Researcher: The target is the ribosomal processing cysteine protease Prp from Staphylococcaceae: MVEIEIKKSNINQIERITMRGHADYDVHGQDIVCAGASAVVFGSTNALFELTDGKVSVEQDPNGGYLKIEILEFDERADLILNSMIISLKTIEESYQEYIKISYK

The starting nanobody, numbered sequentially along its chain, is: QVQLQESGGGLVQPGGSLRLSCAASGFISNFGAMSWVRQAPGEGREWVSSIFLLVRRGYYADSVKGRFTIARDNVKNTLYLLMDSLKSDDTAVYYCARMDDAFGYDSWGQGTQVTVSS

Modeller: Nothing here is measured in a lab; structures and outcomes alike are computed predictions.

Researcher: What's the verdict on G32T, in the binder's CDR1?

Modeller: Unfavourable, with weaker predicted binding. Glycine and threonine both only graze target F42, but neighbouring binder F31 loses its packing against that ring. A side chain here may disturb the loop, and new links from binder R57 to target N46 and E50 apparently don't compensate.

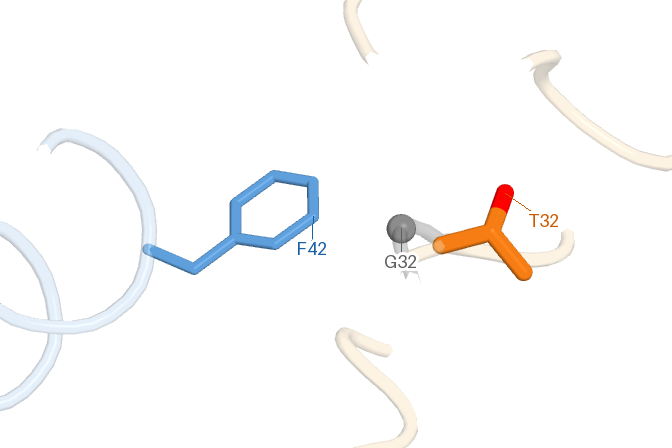
G32T beside target F42, with the old binder overlaid on the new pose, the old residue gray, the new orange and the target blue. Each close-up shows one of several predicted models, with close polar atoms joined by dashes; the description keeps to bonds found in a majority of the models.

Researcher: Is the binder improved by F31M/S50W/Y59F?

Modeller: It appears not; predicted binding is far worse. In the parent, F31 rests on target helix residues S38, A39 and F42, while CDR2's S50 hydrogen-bonds to target Q60 and its Y59 lies against target F49, V56 and V58. The variant has no reliable placement, and no single edit can be blamed.

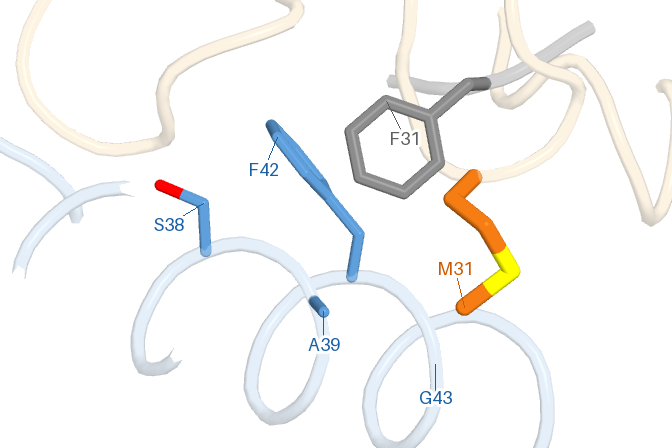
F31M with target S38, A39, F42 and G43.

Researcher: How does G32I/S50N/R57N compare with the parent?

Modeller: It probably underperforms by a wide margin. The edits alter the glycine near target F42, the serine bonded to target Q60 and a CDR2 arginine lying on target F49. No convincing complex emerges to show which matters.

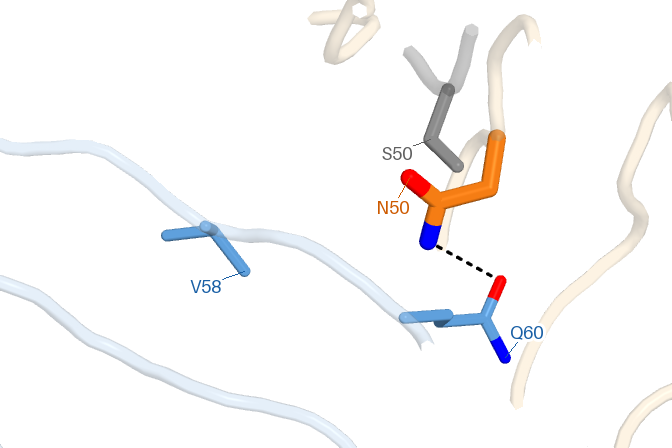
S50N with target V58 and Q60.

Researcher: What's the verdict on F103I, in CDR3?

Modeller: Unfavourable: predicted binding weakens. The phenylalanine occupies a pocket formed by target V2, R20, G21, C34 and A37. Isoleucine keeps the backbone hydrogen bond to target G65 but shifts toward M19 and H22, losing V2, C34 and A37. It probably lacks the ring's reach.

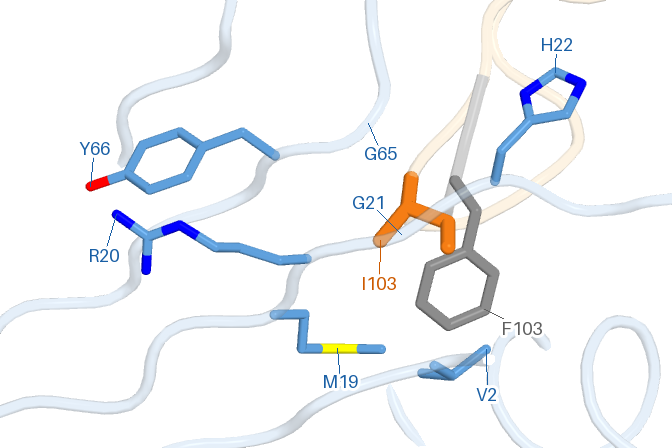
F103I among target V2, M19, G21, H22 and G65.

Researcher: Does F103W improve the binder?

Modeller: It appears not; predicted binding is about the same. Tryptophan retains target V2 and C34 and adds hydrogen bonds to S38 and the C34 backbone, while binder R45 loses its bond to target N63. The pocket seems to accept a larger aromatic without rewarding it.

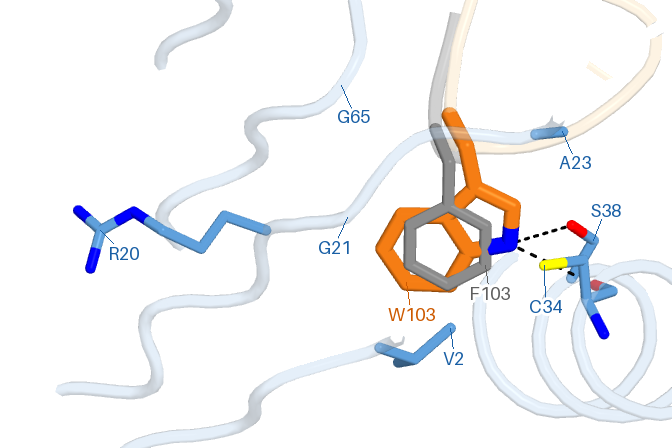
F103W among target V2, G21, C34, S38 and G65.

Researcher: Evaluate G32V against the parent.

Modeller: It probably falls far short. Glycine sits at the edge of target F42, and with valine the binder finds no dependable position. Together with threonine, this suggests that branched side chains fit poorly here.

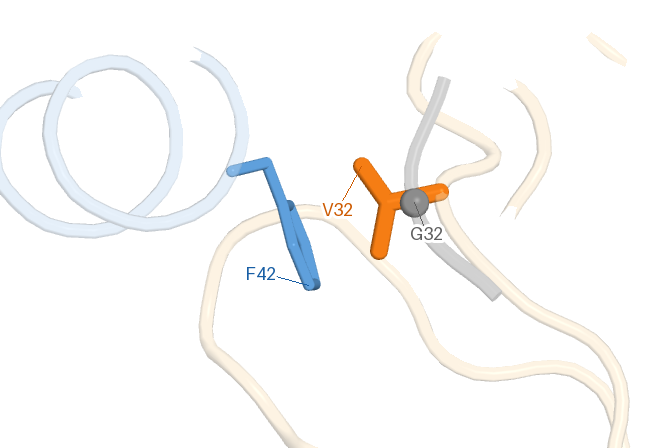
G32V near target F42, with the variant overlaid on the parent's pose.

Researcher: What's the verdict on S35H, in CDR1?

Modeller: Strongly unfavourable in the prediction. Serine hydrogen-bonds to target Q60, whereas the histidine variant cannot be placed with confidence. Its rigid ring may crowd that spot.

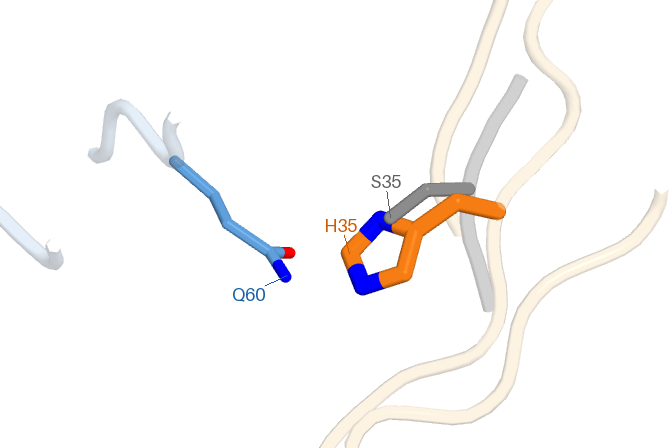
S35H beside target Q60.

Researcher: Is the binder improved by M99L/D100Y/G104E, all in CDR3?

Modeller: It appears not; predicted binding hardly changes, so the starting design remains the parent. Leucine keeps methionine's contact with target F42 but loses Q60, and tyrosine finds no steady partner. Glutamate gains a hydrogen bond to target H22. Gains and losses may cancel.

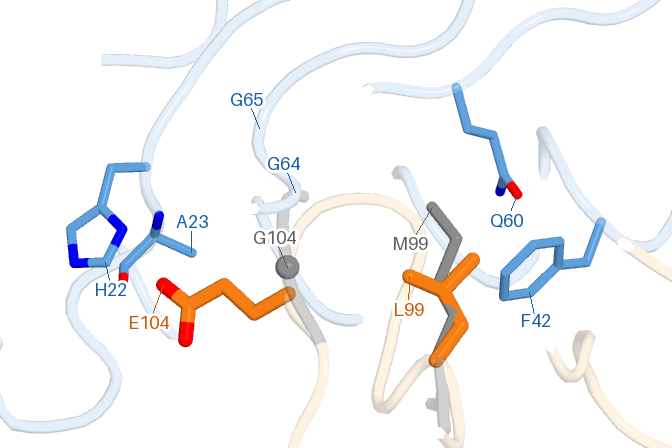
G104E and M99L with target H22, F42, Q60 and G64.

Researcher: How does F52P/Y59N/F103E compare with the parent?

Modeller: It probably does far worse. Three aromatics disappear, two from the patch around target F49 and one from the pocket by target C34, and no trustworthy pose remains. Lost packing, a buried charge or a proline-distorted CDR2 could each contribute.

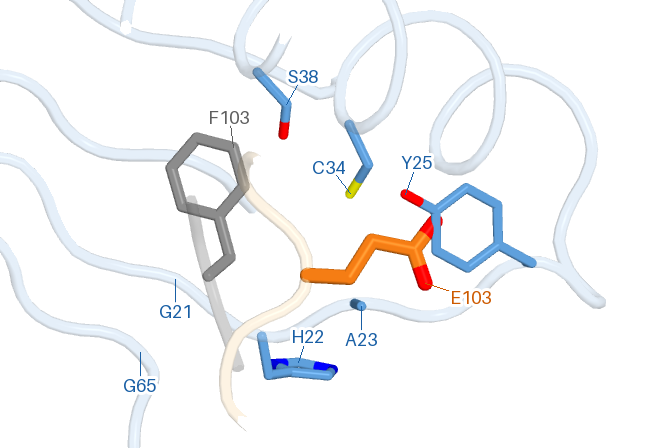
F103E overlaid on the parent's pose, near target G21, H22, C34 and S38.

Researcher: What's the verdict on M99Q?

Modeller: Favourable: predicted binding improves, and this becomes the parent. Methionine packs against target F42 and Q60. Glutamine keeps the F42 contact while hydrogen-bonding to Q60 and the G64 backbone. A similar length with a polar tip seems to suit this partly polar site.

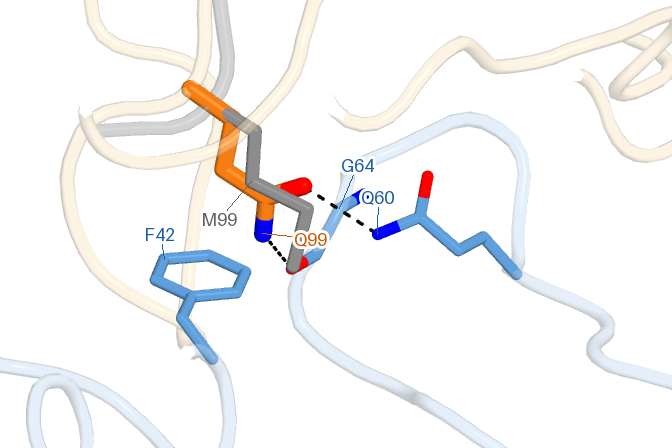
M99Q with target F42, Q60 and G64.

Researcher: Does G104P improve the binder?

Modeller: It appears not; modelled binding worsens sharply. The parent's glycine makes a backbone hydrogen bond with target G64. Proline lacks an amide hydrogen and restricts the loop's shape, either of which might explain why the variant has no settled placement.

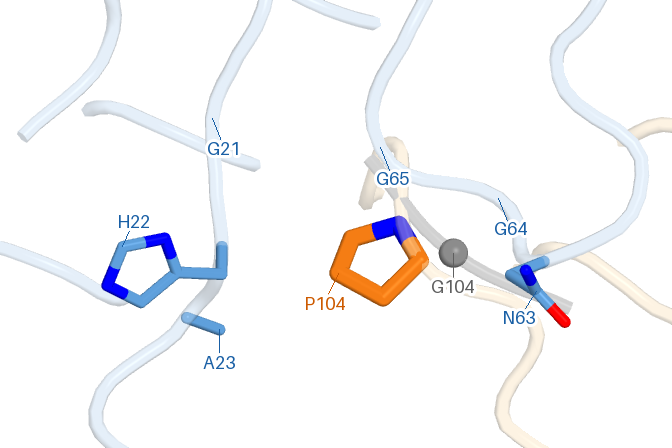
G104P with target H22, N63, G64 and G65.

Researcher: Evaluate Y105E against the parent.

Modeller: It probably underperforms badly. This CDR3 tyrosine lies along target loop residues P62, N63 and G64 and hydrogen-bonds to the D61 backbone. Glutamate's position is uncertain, but it presumably cannot replace that broad ring surface.

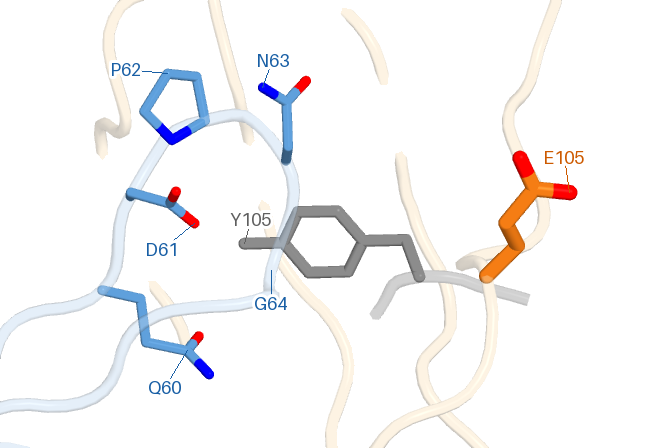
Y105E overlaid on the parent's pose, beside target Q60 through G64.

Researcher: What's the verdict on R57M/Q99W/Y105K?

Modeller: Unfavourable, with far weaker predicted binding. Methionine still touches target F49. Tryptophan trades glutamine's hydrogen bonds for packing against target Q60 and L67, and lysine gives up tyrosine's hold on the target loop. Those losses are plausible causes, though this round cannot separate them.

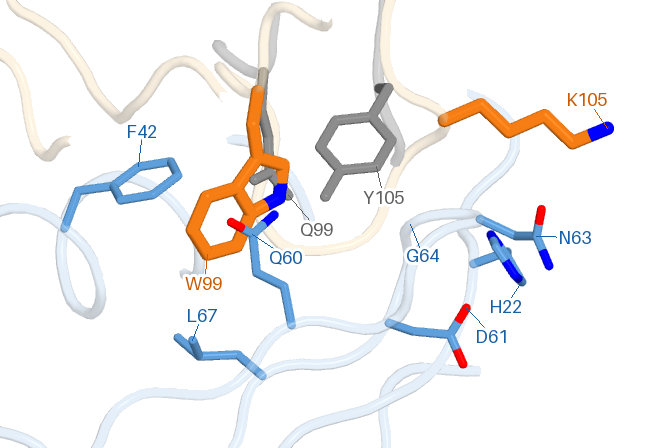
Q99W and Y105K with target H22, F42, Q60, D61 and L67.

Researcher: Is the binder improved by S50Q?

Modeller: It appears not; predicted binding drops steeply. Glutamine hydrogen-bonds to target Q60 as serine does, but binder W47 loses target Q60 and D61, and binder Q99 loses target G64. The longer side chain may keep its own bond by pushing its neighbours off the target.

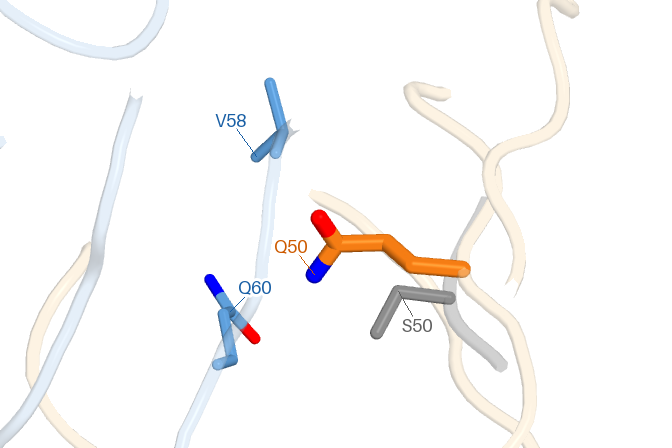
S50Q with target V58 and Q60.

Researcher: How does F52L, in CDR2, compare with the parent?

Modeller: It probably outperforms it, and is carried forward. Leucine keeps target T45 and F49 while giving up F42 and V58. In CDR3, D101 gains a hydrogen bond to target S38 and F103 a backbone bond to target G65, although Q99 loses its bond to target G64. A smaller side chain may let the binder seat better.

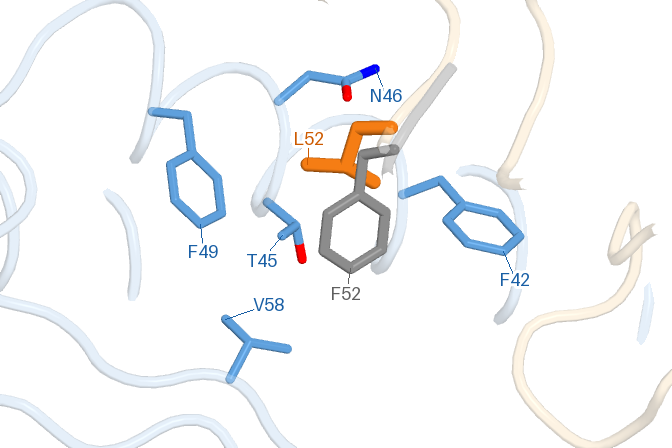
F52L with target F42, T45, F49 and V58.

Researcher: What's the verdict on S35I/D101N/G104R?

Modeller: Favourable: predicted binding improves, and all three join the parent. Binder position 35 only brushes target Q60 before and after. Asparagine loses aspartate's hydrogen bonds to target Y25 and S38, while binder R104 and Y105 gain backbone bonds to target G64 and N63. That pairing may help, but no edit can be credited alone.

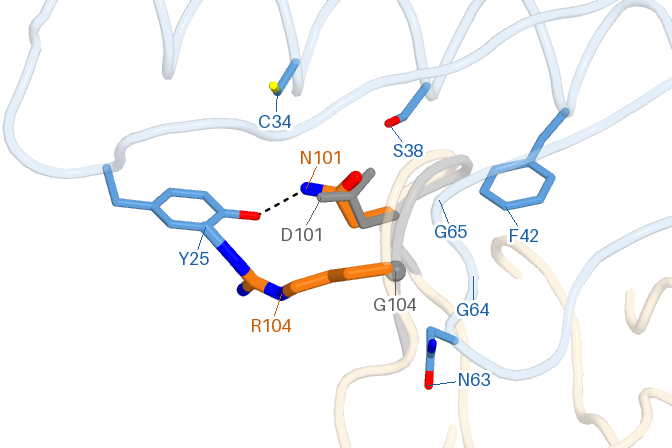
D101N and G104R with target Y25, S38, N63 and G64.

Researcher: Does R104E improve the binder?

Modeller: It appears not; predicted binding is about level, so arginine stays. Glutamate keeps the backbone bond to target G64 and adds contact with A23, while binder Y105 loses its backbone bond to target N63. Tolerating a charge reversal suggests the backbone matters more than the charge here.

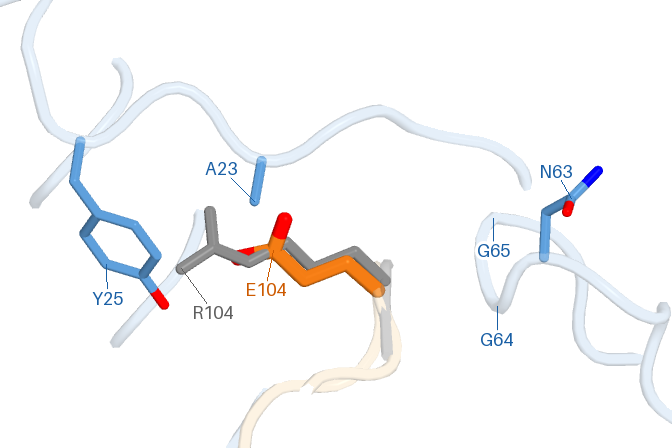
R104E with target A23, N63 and G64.

Researcher: Evaluate L52V against the parent.

Modeller: It probably fares far worse. Valine keeps target F49 but loses T45, and binder V55 and Y59 lose their packing on target N46 and hydrogen bond to target Q60, respectively. Valine may be too short to span this part of the helix.

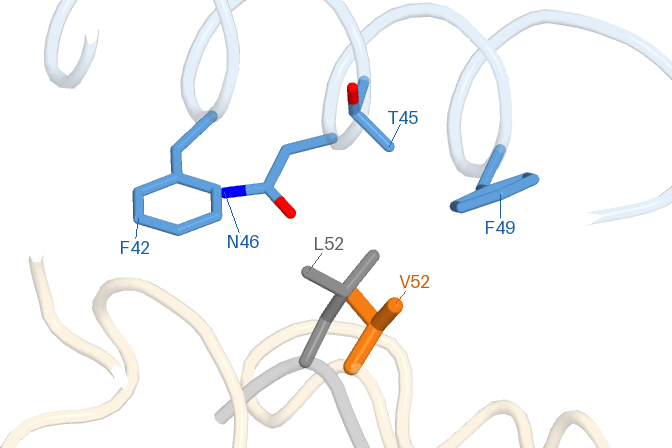
L52V with target F42, T45, N46 and F49.

Researcher: Which design is best overall?

Modeller: The one carrying S35I/F52L/M99Q/D101N/G104R, predicted to bind far better than the start: QVQLQESGGGLVQPGGSLRLSCAASGFISNFGAMIWVRQAPGEGREWVSSILLLVRRGYYADSVKGRFTIARDNVKNTLYLLMDSLKSDDTAVYYCARQDNAFRYDSWGQGTQVTVSS

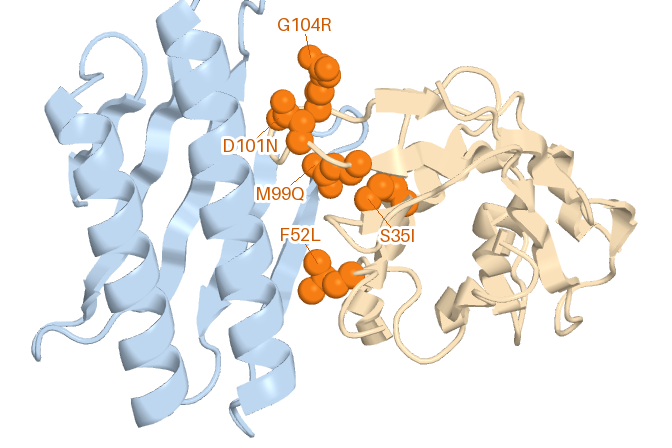
The final complex, with the target pale blue, the binder pale orange and side chains that differ from the start as orange spheres.

Researcher: What does this target want from a binder?

Modeller: The predictions favour an aromatic at binder 103 for the pocket by target V2 and C34, and tyrosine at 105 along the target's D61 to G64 stretch. At binder 52, leucine suits target T45 and F49 better than phenylalanine or valine, with binder F31 and Y59 covering more of that helical face. Around target Q60, they favour a small serine at 50 and a hydrogen-bonding glutamine at 99, while framework V37, R45 and W47 support the adjoining strand and loop.

Binder 104 accepts either charge, but the predictions argue against proline there. They also disfavour threonine or valine in place of binder G32, histidine at 35, glutamine at 50, and removing the rings at 103 or 105.